# Designing a minibinder against acyl-CoA thioesterase

The target is acyl-CoA thioesterase from Pseudomonadota.

Target sequence: MSSHEAAATKPLYVSQQRIRWGDMDAFGHVNNTLYFRFMEQCRIEWLEEVFGPTIAGEEGPVIVNAHCNFRRQMKYPASILVQMGAGHLGRTSVETTYVIRDAADEQIIYADGAAKIVWVDFKKEKSTALPEKLRQLLTSL

Starting binder sequence: SEPYRYRVDLDFFKNEKGERMAKATVYRISEKETKLLGVVEEPIKGNWYDTFNTPMEKFLEILAQ

The predicted pose of the binder on its target:
């Protein structure tokens, strides 16, 4: 039994996004690489909610890996819900998890995925501890 | 009703020469198997999405035939 069908958990953040006609490739489906941009958009919206429009200064988040499991092709027109949660929490890193659903029929899942965020001191070019505000939010789950 | 699906793993790293790299690993997944379809590794020139957009799209669509 696959764990991806376990009971629903409350997402940290949900981003509703509209698919644009120009997101489709020549084969009439949304370009699969854009699914990573849909996840990124959701992540940025969440970070803006936490930190305000200036997310990063001398330190900030970078992505070190990501993945996407593509389950269903997506076609214009559509609206999607990108539901984000948290996975493994480290001192300098946090895994964010994603489920991309159709906004009109949430039983339709287009994809799921994850991205690992590491907080970096840009001048030192080294990982650094997650901001305390972020750690407190993530540990209160 | 998905007889199989695709997975793409993205990894971002610096190589031994200090160059920033992005690596995409593409799989086809079904109940019977997970099949490696290919690996693309490119230097990052700007946004990693733009660097990989066409190769990943082409790779997935061609190999899905």

Every structure and effect described here is predicted, and none comes from measurement.

## Step 1: I29->V

Q: Does I29->V help or hurt binding compared with the reference, the best design so far (at first, the starting binder)?

A: Neither, by prediction. I29, on the binder's second strand, only grazes target N69, so little is lost when the shorter valine makes no lasting contact. The reference stays.

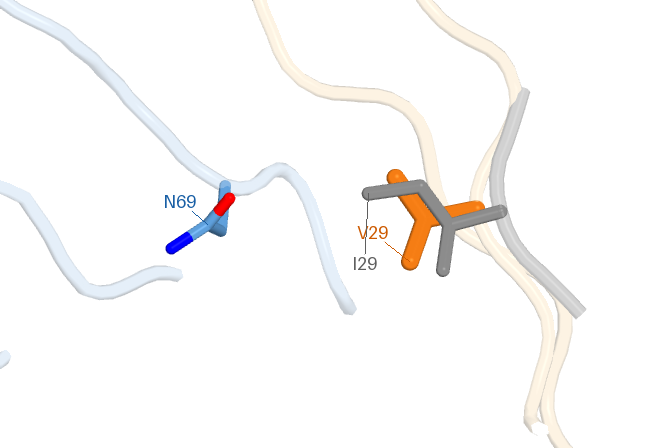
I29->V near target N69, with the old side chain gray, the new one orange and the target blue. Here and below, any dashes link polar atoms that lie close in one sampled model; the discussion ignores those that don't recur across predictions.

## Step 2: E61->Y

Q: What does E61->Y do to binding strength?

A: Predicted strength is about the same. E61 on the binder's helix rests against target F27, while tyrosine finds no steady partner. That contact appears dispensable, and the change is not kept.

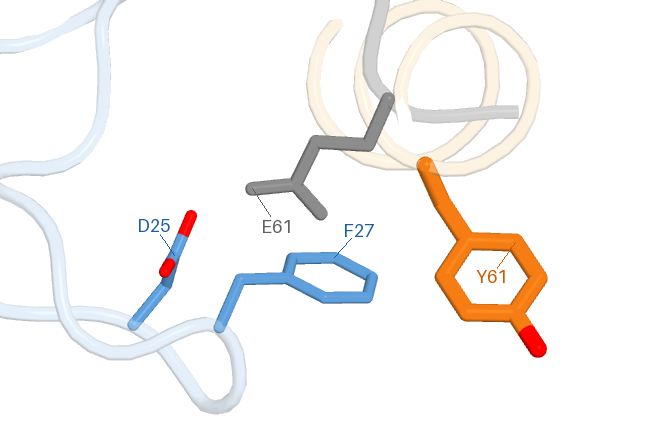
E61->Y with target D25 and F27.

## Step 3: R7->Q

Q: Is the R7->Q variant predicted to be the better binder?

A: No, it is predicted to be worse. R7, on the binder's first strand, lies against target H67 and N69, whereas glutamine keeps only H67. The binder shifts, breaking the backbone hydrogen bonds from its Y6 to target F70 and its V8 to target C68, and V8 leaves F70.

New contacts, from binder Y4 to target N32 and F70 and from binder R5 to target N69, do not compensate. Arginine's long side chain probably helps keep the binder and target strands aligned, and it stays.

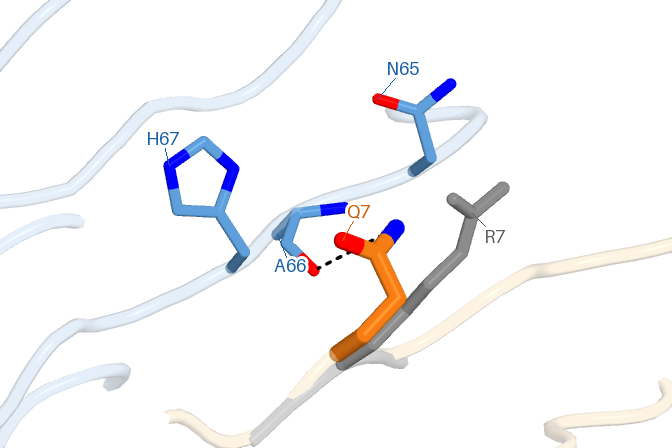
R7->Q with target N65, A66 and H67, the old binder overlaid on the new pose.

## Step 4: Y49->E

Q: True or false: Y49->E weakens binding.

A: False; predicted binding barely shifts. Binder loop residue Y49 hydrogen-bonds to the backbone of target F36 and touches F36, R37 and E40. Glutamate holds none of these contacts, which suggests they add little. The reference is unchanged.

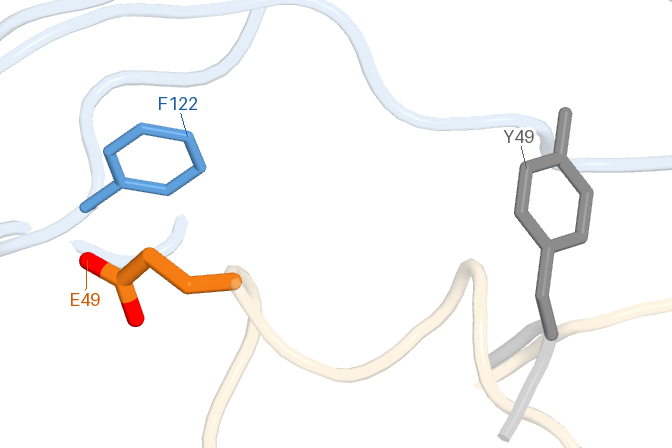
Y49->E with target F122, the old binder overlaid on the new pose.

## Step 5: K14->N

Q: Does K14->N help or hurt binding?

A: Neither, in the model. K14 on the binder's first strand forms a salt bridge with target E125, which neutral asparagine loses. Binder F52 meanwhile settles against target F36, possibly offsetting the loss. K14 stays.

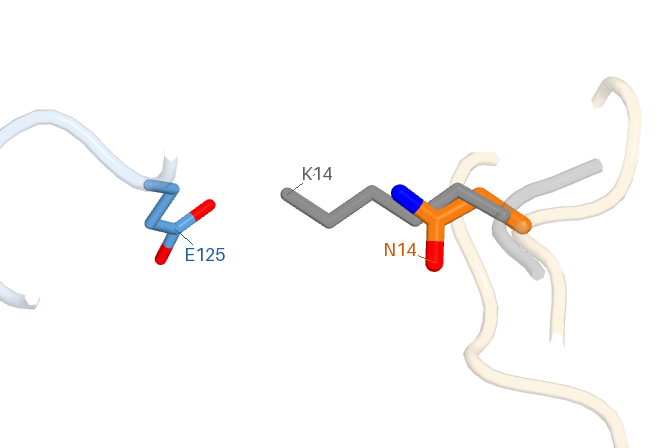
K14->N with target E125.

## Step 6: R7->I

Q: How does R7->I affect binding strength?

A: Predicted strength falls sharply. Arginine lies along target H67 and N69, but the isoleucine variant cannot be placed reliably, so its contacts are unknown. Like glutamine, isoleucine is shorter and uncharged, suggesting that this strand position needs arginine's reach, charge or both. R7 stays.

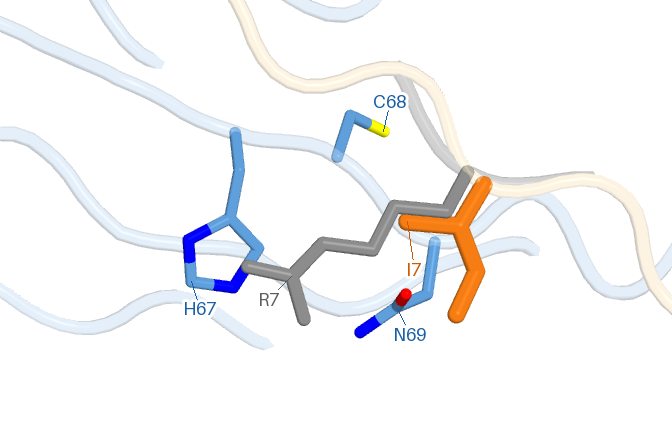
R7->I with target H67, C68 and N69, the variant overlaid on the reference pose.

## Step 7: N53->Q

Q: Is the N53->Q variant predicted to bind better?

A: No, it is predicted to be comparable. Binder loop residue N53 hydrogen-bonds to target T33, while the longer glutamine only brushes N31 and T33. The bond seems to matter little, and the reference stands.

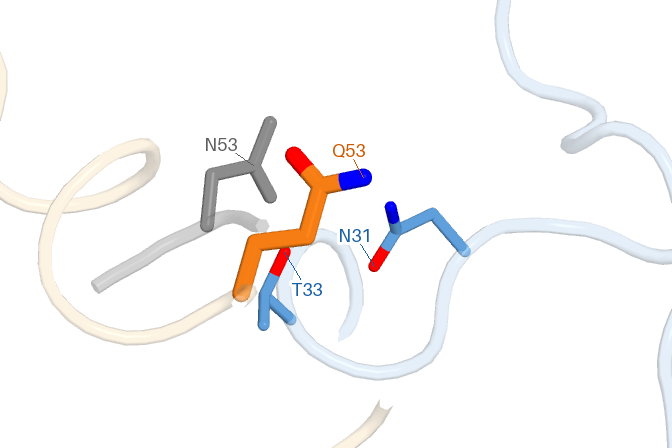
N53->Q with target N31 and T33.

## Step 8: W48->L

Q: True or false: W48->L makes a weaker binder.

A: False; computed binding hardly moves. W48 in the binder's loop leans on target F36, while leucine has no stable contact. Binder F52 comes to touch F36, so one aromatic ring may stand in for another. W48 stays.

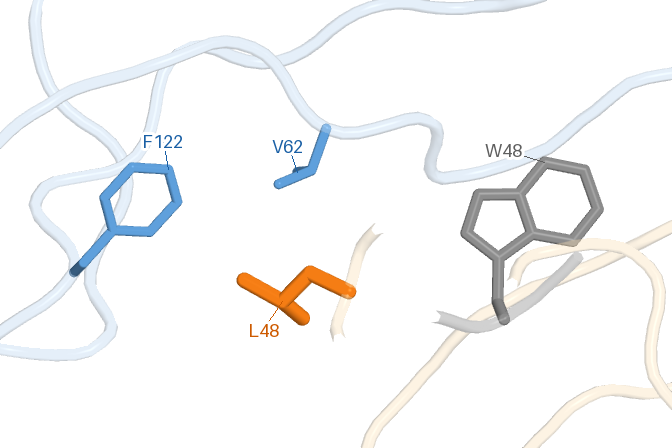
W48->L with target V62 and F122, the old binder overlaid on the new pose.

## Step 9: E61->Q

Q: Does E61->Q hurt or help binding?

A: Neither, by prediction. Glutamine removes the charge at this helix position and, like tyrosine, gives up target F27. The contact again looks unimportant, and the change is dropped.

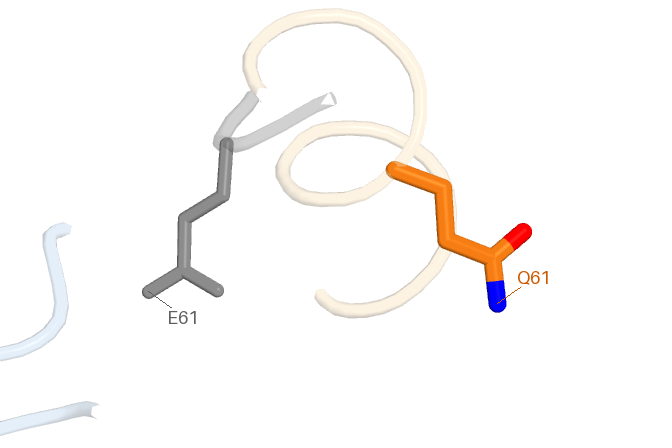
E61->Q, the old binder overlaid on the new pose, with no target residue near enough to draw.

## Step 10: E2->Q

Q: What is the impact of E2->Q on binding strength?

A: Modelled strength is essentially unaffected. E2, in the binder's opening loop, forms a salt bridge with target R72, whereas glutamine merely skims R71. Charge pairs near a flexible chain end often contribute little, which may apply here. E2 stays.

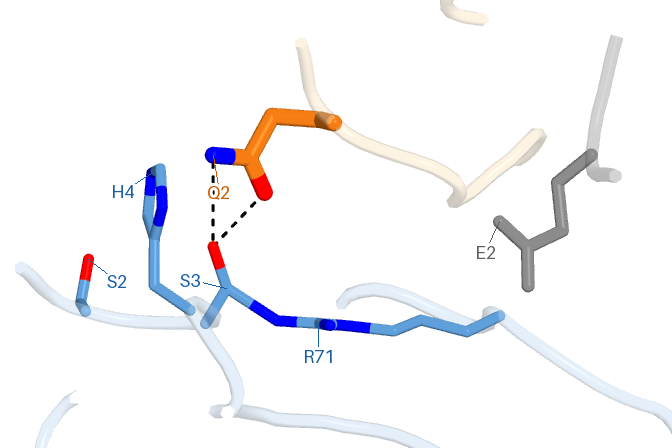
E2->Q with target S2, S3, H4 and R71, the old binder overlaid on the new pose.

## Step 11: Y49->M

Q: Is the Y49->M variant predicted to be the better binder?

A: No, the prediction is about level. Methionine lacks the hydroxyl of tyrosine, loses the hydrogen bond and packing with target F36, and only grazes R37 and E40. As with glutamate, the loop seems to manage without the ring. The reference holds.

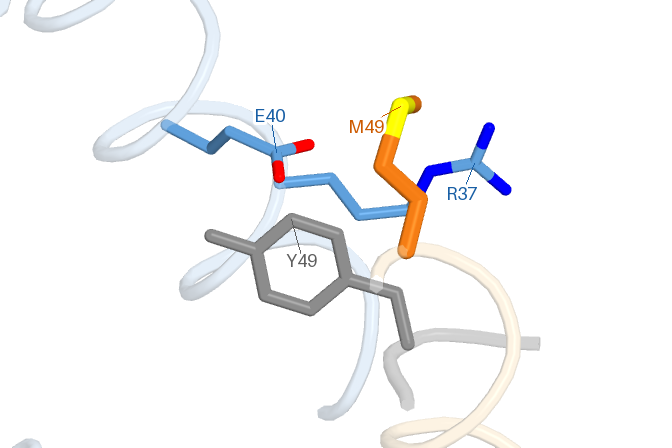
Y49->M with target R37 and E40, the old binder overlaid on the new pose.

## Step 12: V8->S

Q: True or false: V8->S weakens binding.

A: True, predicted binding weakens. At this position on the binder's first strand, both residues touch target F36 and F70 and share a backbone hydrogen bond with C68, so the contacts alone do not explain it. Small, polar serine plausibly suits these aromatic rings less well, and it favors strands less than valine does. V8 stays.

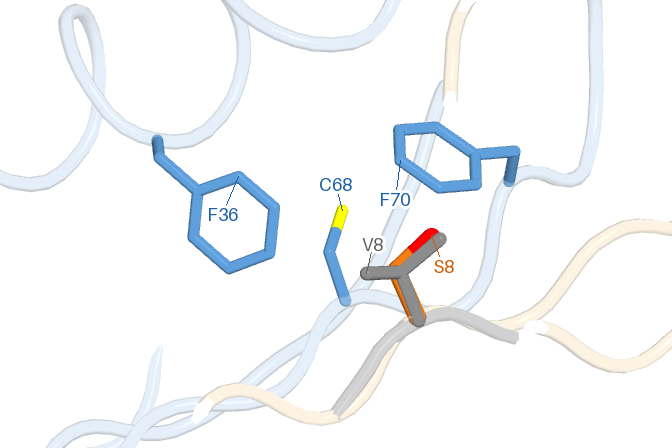
V8->S with target F36, C68 and F70.

## Step 13: N47->D

Q: Does N47->D help or hurt binding?

A: Neither, as computed. Binder loop residue N47 lightly touches target R37. Aspartate could in principle pair with that arginine, but it forms no lasting contact and is not kept.

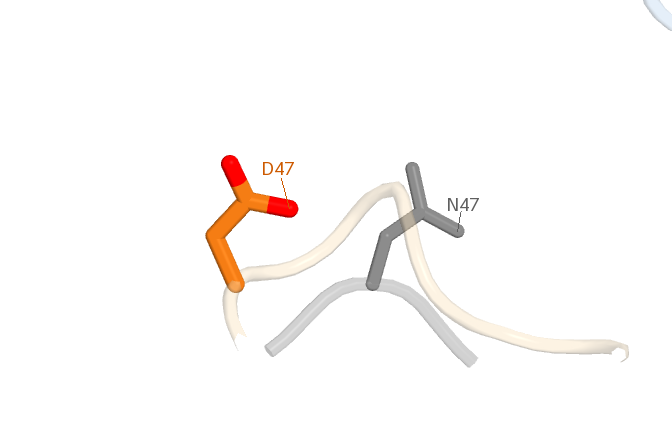
N47->D, the old binder overlaid on the new pose, with no target residue close enough to show.

## Step 14: F59->W

Q: What does F59->W do to binding strength?

A: Predicted strength increases. F59 on the binder's helix has no steady hold on the target, whereas tryptophan reaches target N32, T33, F36 and F70. Its larger ring probably fills space between the target's helix and strand, against the aromatic residues that binder V8 also touches. This variant becomes the reference.

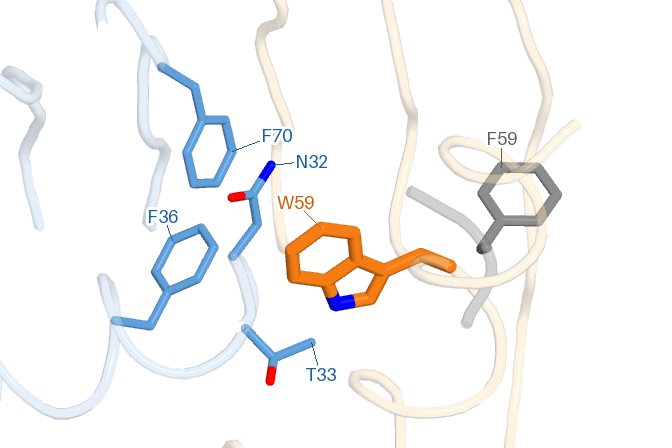
F59->W with target N32, T33, F36 and F70, the old binder overlaid on the new pose.

## Step 15: F52->Y

Q: Is the F52->Y variant predicted to bind better than the reference?

A: No, it is predicted to be similar. In the reference, binder loop residue F52 sits against target F36 and E40. Tyrosine keeps E40 but trades F36 for packing and a backbone hydrogen bond with R37. The exchange looks even, and F52 stays.

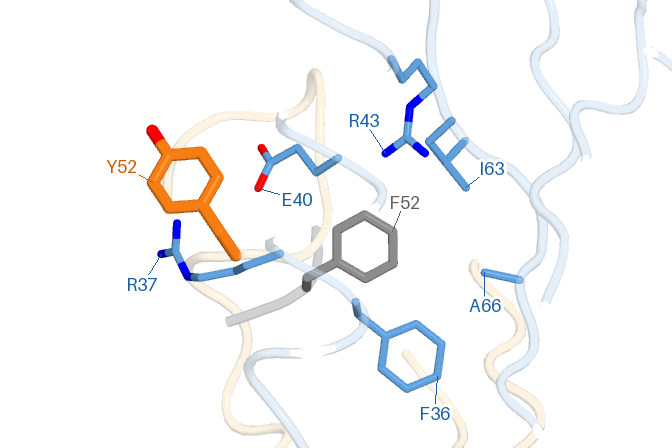
F52->Y with target F36, R37, E40, R43, I63 and A66.

## Step 16: L60->K

Q: True or false: L60->K makes a weaker binder.

A: False, it is predicted to make a stronger one. L60 on the binder's helix now touches target T33. Lysine keeps that contact and adds N31, while binder T54 gains contact with target R37. A long chain with a positive tip likely suits this polar patch, near acidic target D25, better than leucine does. K60 joins W59 in the reference.

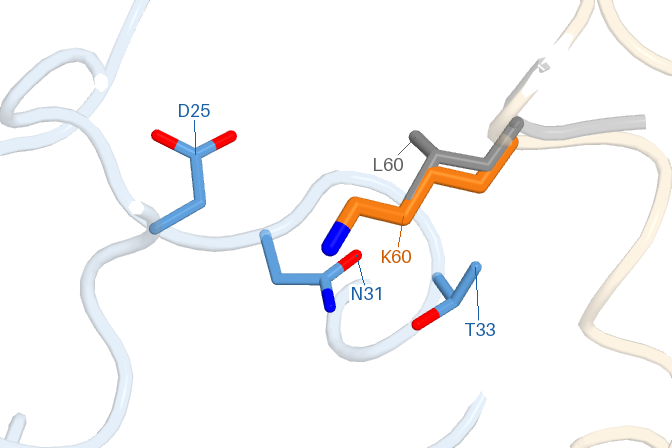
L60->K with target D25, N31 and T33.

## Step 17: T51->Q

Q: Does T51->Q hurt or help binding?

A: Neither, in the prediction. Binder loop residue T51 rests on target P61, while glutamine instead lies against I63 and hydrogen-bonds to its backbone. Binder T54 also loses target R37, so gains and losses may cancel. T51 stays.

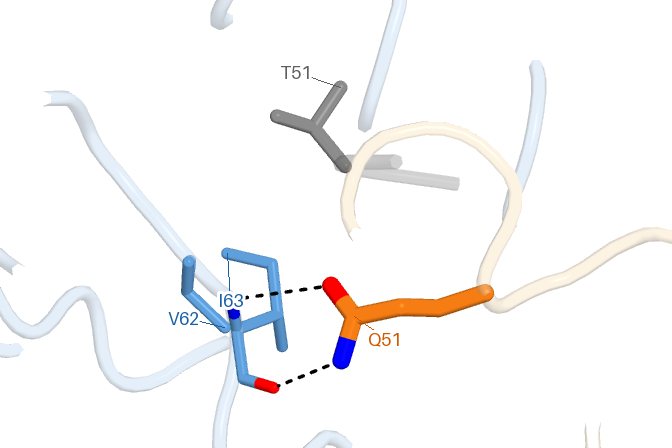
T51->Q with target V62 and I63, the old binder overlaid on the new pose.

## Step 18: R5->Y

Q: How does R5->Y affect binding strength?

A: Computed strength rises. R5 on the binder's first strand touches target R71, bringing like charges together. Tyrosine lies against both R71 and N69, probably relieving the repulsion while offering a flat ring for packing. Although binder Y49 loses its contact with target F122, this variant becomes the reference.

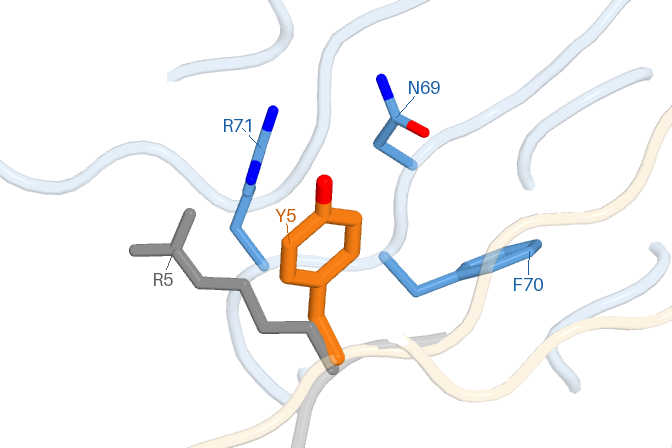
R5->Y with target N69, F70 and R71.

## Step 19: T51->L

Q: Is the T51->L variant predicted to be the better binder?

A: No, it is predicted to be comparable. In the current reference, binder T51 hydrogen-bonds to the backbone of target P61 and touches V62 and I63. Leucine has no hydroxyl and only brushes I63. As with glutamine, the position seems tolerant, and T51 stays.

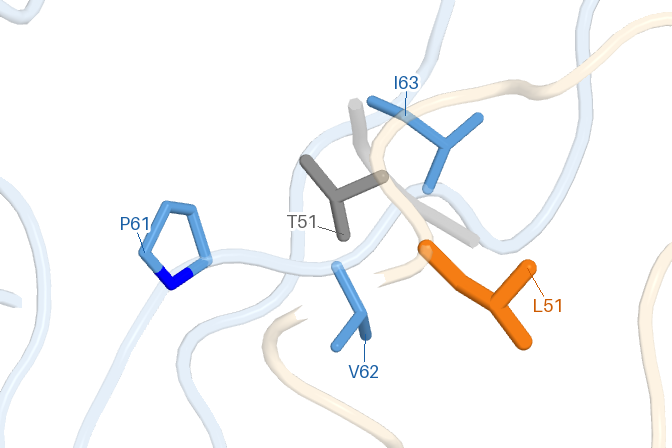
T51->L with target P61, V62 and I63.

## The resulting design

The best design carries F59->W, L60->K and R5->Y. It is predicted to bind far better than the start, with a confidently modelled interface.

Final binder sequence: SEPYYYRVDLDFFKNEKGERMAKATVYRISEKETKLLGVVEEPIKGNWYDTFNTPMEKWKEILAQ

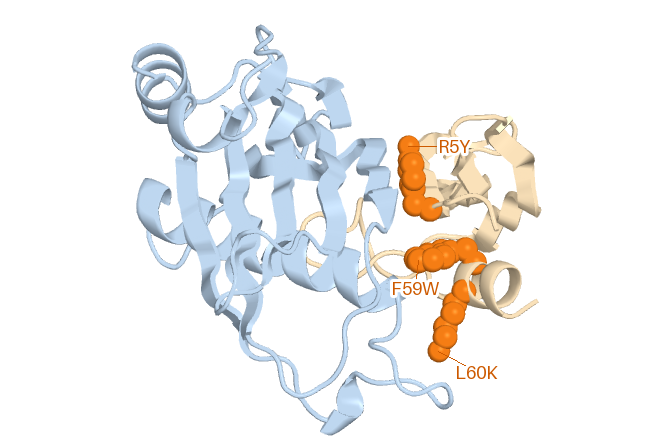
The whole final complex, with the target pale blue, the binder pale orange and the changed side chains Y5, W59 and K60 as orange spheres.

## What this target wants

The predictions favor a binder strand paired along the target's strand, with backbone hydrogen bonds from binder Y6, V8, L10 and F12 to target F70, C68, A66 and V64, respectively. On the binder strand they favor arginine at 7 against target H67 and N69, nonpolar valine at 8 against F36 and F70, and a neutral aromatic at 5 beside R71.

On the binder's helix, they favor a large aromatic at 59, spanning target N32, T33, F36 and F70. They also favor lysine at 60, which meets target N31 and T33 and forms a salt bridge with D25 in the final model.

They disfavor shorter, uncharged residues at binder position 7, a small polar residue at 8, and a positive charge at 5. The changes tried at binder positions 2, 14, 29 and 61, and at loop positions 47 to 49 and 51 to 53, leave predicted binding about level, even when a salt bridge or hydrogen bond disappears.